# Substitutions in a minibinder against a 6-phosphogluconate dehydrogenase NADP-binding domain

The target is a bacterial 6-phosphogluconate dehydrogenase NADP-binding domain-containing protein.

Target sequence: MRIGMVGLGKMGLNMARRLLRGRHKLVGYNRTRAAVKEAERAGAIGARSLKDLVQKLPTPRVIWLMLPAGGPTADTINELKGLLKKGDTIVDGASK

Starting minibinder: MRYIDLSKPDDETIKQLEEALKELKKSSNDPDIHNFFKVALLAVMLRRLIESKGKGVKDVIKKFEKLLKEVPPSKTKDIKKKYKKFKKEQ

Predicted complex (target, then binder):
Amino acid sequence: MRIGMVGLGKMGLNMARRLLRGRHKLVGYNRTRAAVKEAERAGAIGARSLKDLVQKLPTPRVIWLMLPAGGPTADTINELKGLLKKGDTIVDGASK
Amino acid sequence: MRYIDLSKPDDETIKQLEEALKELKKSSNDPDIHNFFKVALLAVMLRRLIESKGKGVKDVIKKFEKLLKEVPPSKTKDIKKKYKKFKKEQ
Repeated sequence: MRIGMVGLGKMGLNMARRLLRGRHKLVGYNRTRAAVKEAERAGAIGARSLKDLVQKLPTPRVIWLMLPAGGPTADTINELKGLLKKGDTIVDGASK
Repeated sequence: MRYIDLSKPDDETIKQLEEALKELKKSSNDPDIHNFFKVALLAVMLRRLIESKGKGVKDVIKKFEKLLKEVPPSKTKDIKKKYKKFKKEQ
């Protein structure tokens, strides 16, 4: 099963590595290319944009957010609203 | 599209995860996606139990124990450990 992840900072990358060790397939996106390259080295599929991430996920899509609360999370949800369909799920996991 | 905020371990978040899992079962036969959501749901239920200190949560305990049986033991080791600790403190 292929899961999307948006936000590949320290917490997001640690979660991505855990999911990959658990045999999940992952498409990862982050604003910085360096973070995406680190996820790719761990075995994830890198995405160039949120649109590219969505296009690389099978339906029903599951997208995990690991972003700072407030503006970054809100902006990402807003963009994903225009890309996602009924049945797709965003799980916000950043506030731990 | 559905949005679920895991930082809020309340009854509404539990309901949202239950509904998401129900919809996923209709649209996917993939046990990995089902188990991913079940583990997330178990984690939220457990935080709900711990934060309530066991008060007013008999229905959540019932749901938690039933759901725990549906997930492979290898995926719930940490959850079971924390649940045992919660039960001892009751």

All structures, and all verdicts on whether binding rises, falls or holds, are computed rather than measured.

## M1W

Replacing the binder's Met1 with tryptophan strengthens the modelled interaction, and this variant becomes the baseline. Methionine lies against target Lys81, Leu84 and Ile90. Tryptophan keeps these neighbours and also reaches Asp88, so its broad indole probably covers the patch more fully. Farther away, binder Ser28 now meets target Met1, and binder Asp30 forms a salt bridge with target Lys25.

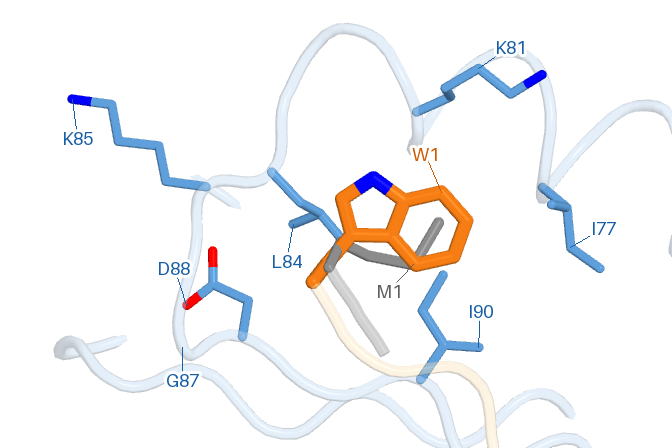
M1W, with the old side chain in gray, the new one in orange and target residues, including Lys81, Leu84, Asp88 and Ile90, in blue. Throughout, dashed lines are the polar contacts of just the one model drawn; the text follows the consensus of the predictions, so the two can differ.

## F37N

Asparagine in place of Phe37, in the binder's second helix, brings a large predicted loss. The phenyl ring rests on target Val62 and Trp64, whereas the variant cannot be placed reliably on the target. A small polar amide is presumably a poor partner for these nonpolar side chains.

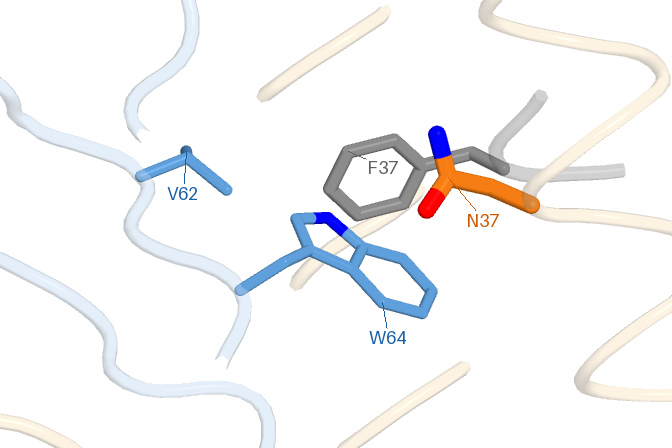
F37N beside target Val62 and Trp64.

## D5H

The D5H variant, altered in the binder's strand, underperforms badly in silico. Asp5 sits close to target Asp92, so removing its negative charge might be expected to relieve repulsion. Yet histidine yields no dependable model of the complex, and the contacts do not explain why.

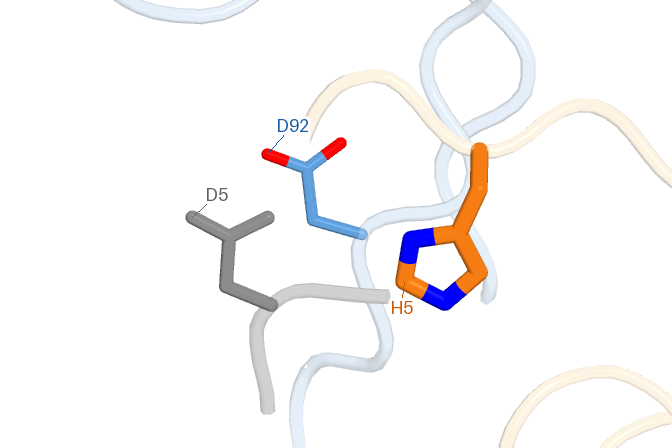
D5H near target Asp92, with the variant laid onto the baseline's pose.

## V44I

With isoleucine replacing Val44 in the binder's second helix, the modelled interaction gets much weaker. Neither residue touches the target consistently. Elsewhere, binder Ile4 loses target Val91 and binder Asp30 loses its salt bridge to target Lys25, while binder Asp32 and Ile33 pick up target His24 and Ile3, respectively. The extra carbon may shift how the helix sits, though no direct contact accounts for the loss.

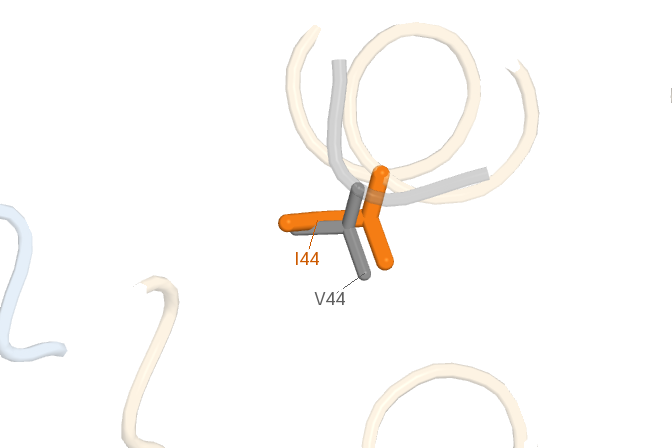
V44I, with no target residue close enough to be drawn.

## D30Y

Changing the binder's loop residue Asp30 to tyrosine causes a large predicted loss. The ring settles against target Met1, and the salt bridges from binder Asp30 and Asp32 to target Lys25 both disappear. Binder Ser28 and Ile4 also lose their contacts with target Met1 and Val91. New contacts with target His24 and Val91, from binder Asp32 and Phe37, apparently cannot compensate. A small polar residue that engages Lys25 may suit this loop better than a bulky ring.

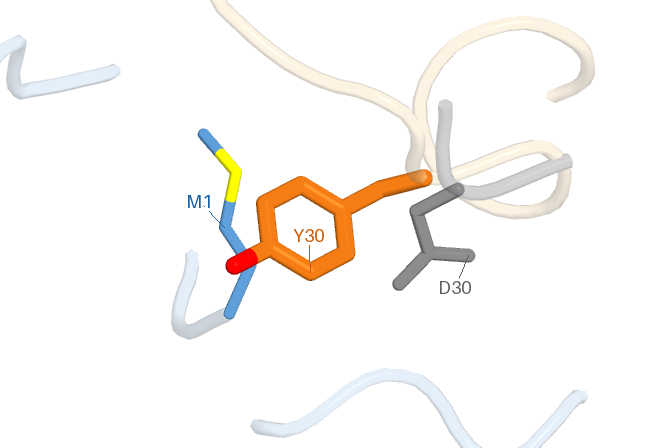
D30Y beside target Met1, with the old binder laid onto the new pose.

## W1Y

Tyrosine in place of the binder's Trp1 underperforms by a wide margin in silico. It touches the same target residues, Lys81, Leu84, Asp88 and Ile90, so reaching them with an aromatic ring is not sufficient. The larger indole may simply fit more closely. The variant also loses binder Ile4's contact with target Val91 and binder Asp30's salt bridge to target Lys25.

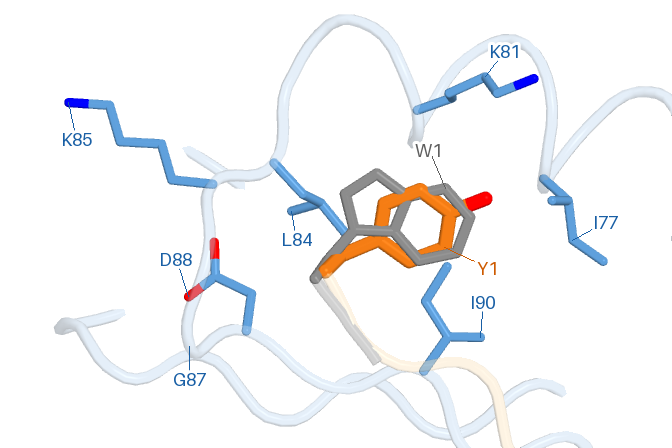
W1Y among target Lys81, Leu84, Asp88 and Ile90.

## L6N

The modelled interaction weakens sharply when Leu6, in the loop after the binder's strand, becomes asparagine. Leucine nestles among target Trp64, Val91, Asp92 and Gly93, and its backbone hydrogen-bonds to that of Asp92. With asparagine, the binder's placement is uncertain. Since asparagine could make the same backbone bond, the missing hydrophobic side chain is the likelier cause.

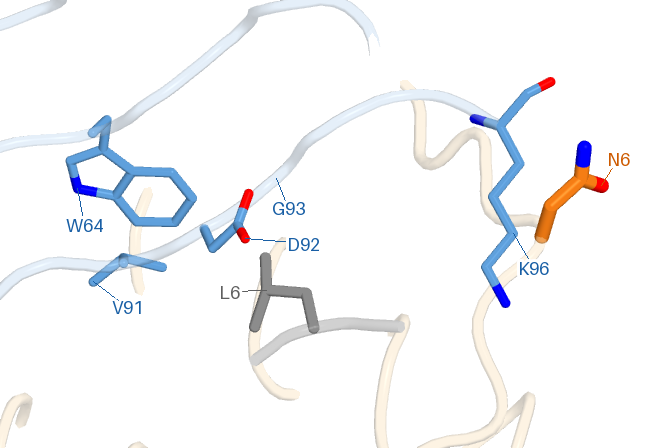
L6N laid onto the baseline's pose, near target Trp64, Val91, Asp92 and Gly93.

## R2H

Exchanging Arg2 of the binder's strand for histidine gives a large predicted loss. Arg2 pairs through its backbone with target Asp88 and Ile90 and lies against Thr89. No trustworthy bound arrangement emerges for histidine. Its short, rigid side chain may fit poorly over Thr89 and unsettle the strand pairing.

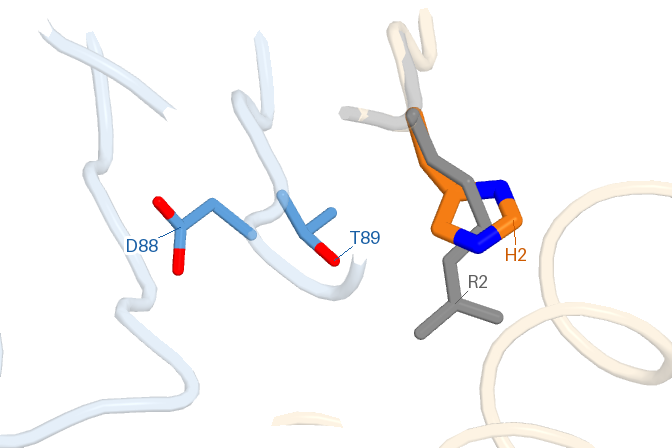
R2H beside target Asp88 and Thr89.

## R2K

Lysine at the same binder position leaves predicted binding about level, and the baseline keeps arginine. The backbone bonds to target Asp88 and Ile90 persist, as does the contact with Thr89. Taken with the histidine result, this suggests that a long, flexible, positively charged side chain suits the site, with no particular need for arginine's guanidinium group.

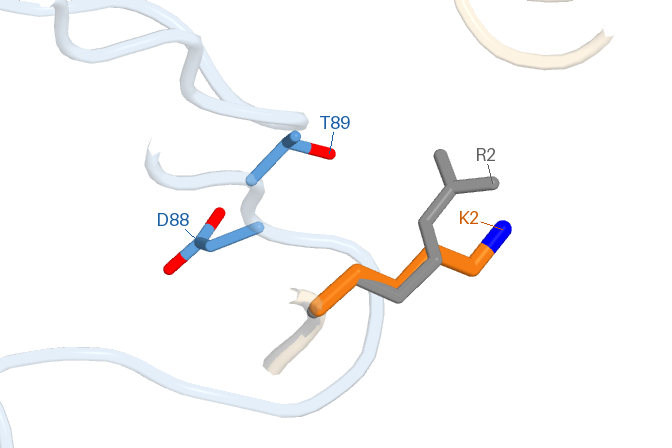
R2K beside target Asp88 and Thr89.

## S7W

Putting tryptophan at the binder's loop residue Ser7 makes the modelled interaction far weaker. Serine only grazes target Asp92 and Lys96, and the variant has no well-defined position on the target. There may be too little room for an indole here, or the loop may depend on serine for its shape.

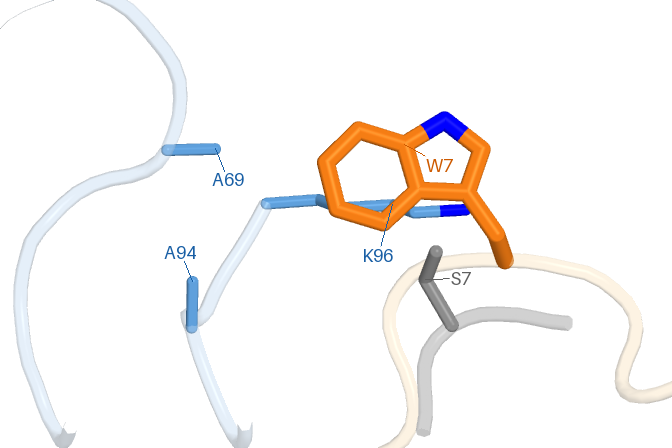
S7W laid onto the baseline's pose, near target Ala69, Ala94 and Lys96.

## A20L

The A20L substitution in the binder's first helix produces a predicted gain and joins Trp1 in the baseline. Alanine makes no lasting contact with the target, while leucine reaches target Val62. Binder Phe37 also gains a contact with target Ile3. The larger hydrophobic side chain plausibly fills space between the binder's helices and the target's strands, so the benefit may extend beyond its own contact.

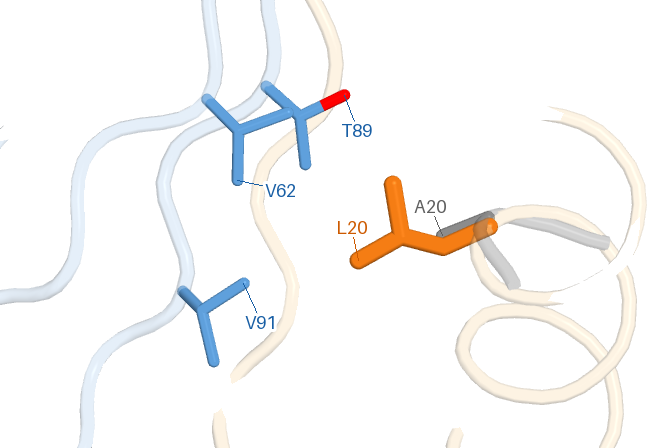
A20L near target Val62, Thr89 and Val91.

## D32Y

Tyrosine for Asp32, in the binder's second helix, performs about as well as the baseline in silico and is not carried forward. A salt bridge with target Lys25 gives way to contact with target Arg21. Aromatic rings often lie favorably against arginine, so the new interaction may offset the old.

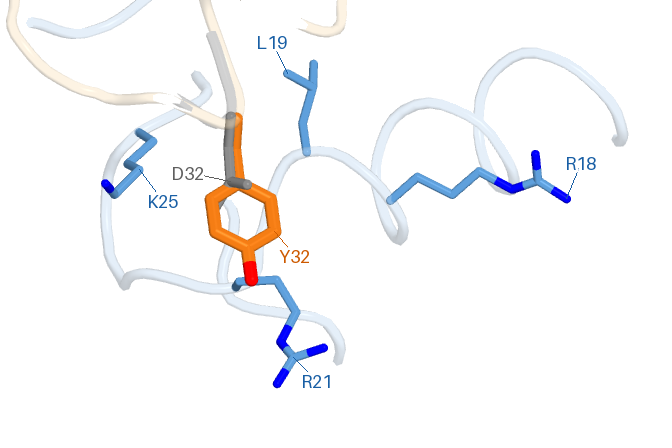
D32Y near target Arg18, Leu19, Arg21 and Lys25.

## F36M

Predicted binding holds steady when methionine replaces Phe36 in the binder's second helix, so phenylalanine stays. Both touch target Ile3, Met15, Leu19 and Trp64, which suggests that this pocket needs hydrophobic bulk more than aromaticity. Binder Leu20 loses contact with target Val62 at no evident cost, a reason not to credit that contact alone for the A20L gain.

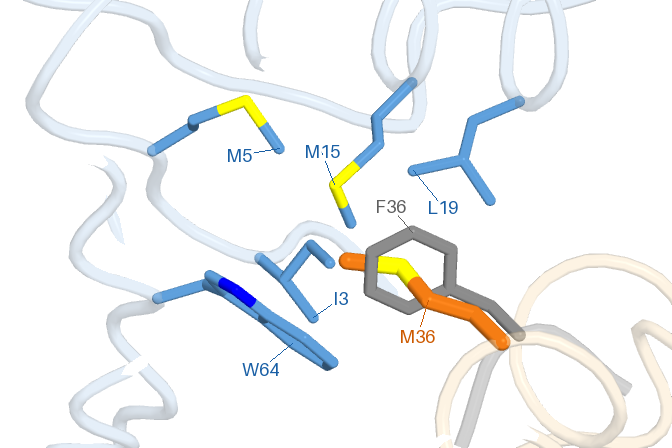
F36M among target Ile3, Met5, Met15, Leu19 and Trp64.

## R47K

The R47K variant, also in the binder's second helix, shows neither a predicted gain nor a loss, and Arg47 is retained. Neither side chain engages the target persistently, and the positive charge is conserved, which probably explains the tolerance. Binder Leu20 again parts from target Val62.

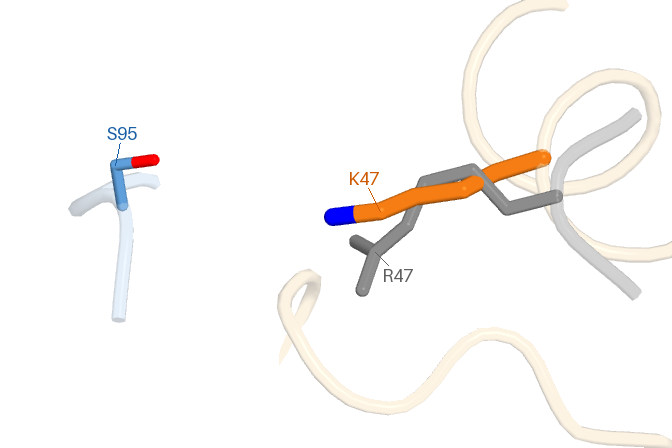
R47K with target Ser95.

## I33M

Swapping Ile33 in the binder's second helix for methionine leaves the modelled interaction essentially unchanged, and the baseline stands. Isoleucine touches target Met1, while methionine also reaches target Ile3, Leu20 and Lys25. The binder's own Leu20 loses target Val62. The wider reach brings no net benefit, perhaps because holding a flexible side chain in place has its own cost.

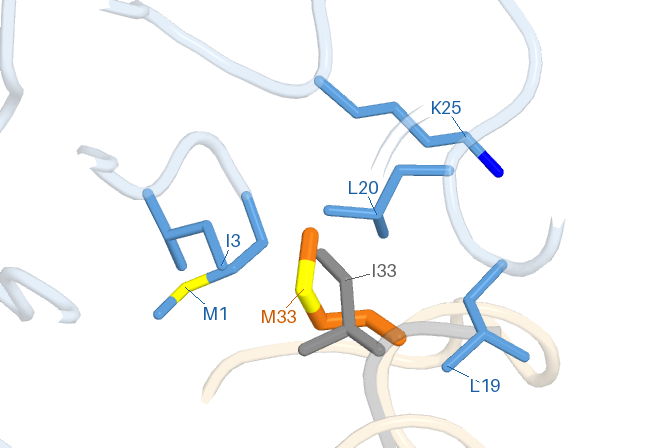
I33M among target Met1, Ile3, Leu19, Leu20 and Lys25.

## D30S

Serine at the binder's loop position 30 matches the baseline in silico, and aspartate is kept. The salt bridge to target Lys25 becomes a hydrogen bond, and binder Ile33 gains a contact with target Ile3. Set beside D30Y, this implies that the charge is dispensable as long as the residue stays small and polar enough to engage Lys25.

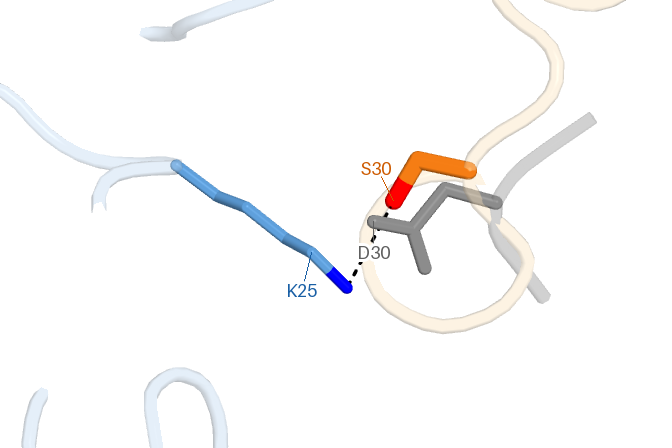
D30S beside target Lys25.

## S27R

With arginine replacing Ser27 in the binder's first helix, the variant outperforms the baseline in silico and takes its place. Serine only brushes target Met1. Arginine stretches along target Met1 and Pro60 and hydrogen-bonds to the Pro60 backbone. Its length probably serves twice, providing nonpolar contact and bringing a hydrogen-bond donor to a carbonyl that serine cannot reach.

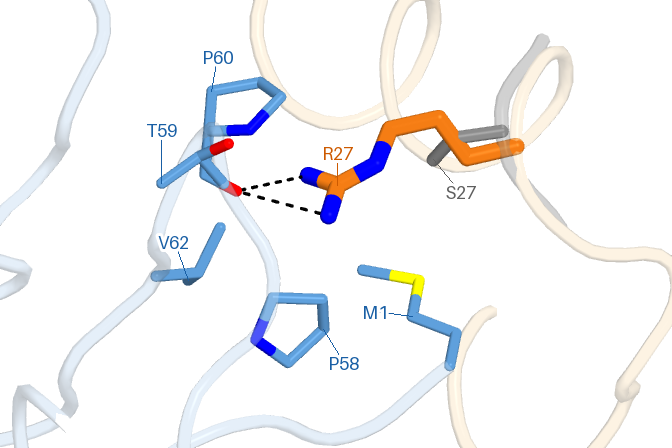
S27R near target Met1, Pro58, Thr59, Pro60 and Val62.

## The resulting design

The best design of the series carries M1W, A20L and S27R. Its modelled interaction is far stronger than that of the starting design, and its interface is predicted with confidence.

Final sequence: WRYIDLSKPDDETIKQLEELLKELKKRSNDPDIHNFFKVALLAVMLRRLIESKGKGVKDVIKKFEKLLKEVPPSKTKDIKKKYKKFKKEQ

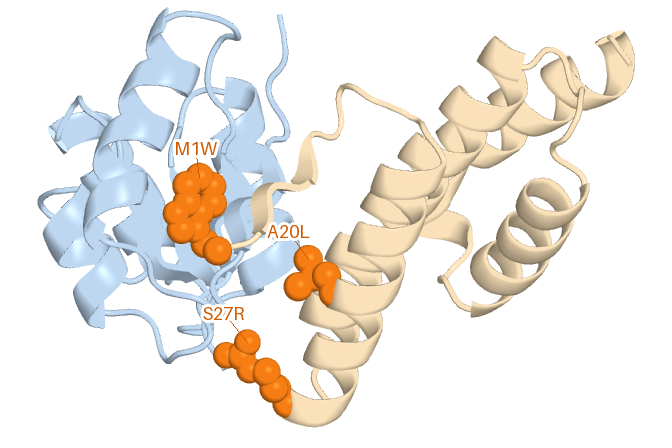
The whole final complex, with the target in pale blue, the binder in pale orange and the side chains from M1W, A20L and S27R as orange spheres.

## What this target wants from a binder

The predictions favor an N-terminal strand that pairs with the target's backbone at Asp88, Ile90 and Asp92, using binder residues 2, 4 and 6. Along this segment they prefer tryptophan at position 1, arginine or lysine at 2, aspartate over histidine at 5, hydrophobic leucine at 6 and small serine over tryptophan at 7. Binder Tyr3 and Ile4 also line the interface, though neither is varied here.

From the binder's helices, the models favor nonpolar side chains facing the target surface around Ile3, Leu19, Val62 and Trp64: leucine at 20, phenylalanine or methionine at 36, and phenylalanine at 37. Nearby, isoleucine and methionine serve equally at 33. Arginine suits position 27, where it reaches target Pro60, and a small polar residue suits 30, facing target Lys25. Binder positions 32 and 47 tolerate the substitutions tried.

The changes to avoid in the binder, by these predictions, are a polar amide at 6 or 37, a bulky ring at 7 or 30, histidine at 2 or 5, and a smaller side chain at 1. Valine is best kept at 44, where even a conservative change without steady target contact brings a large predicted loss.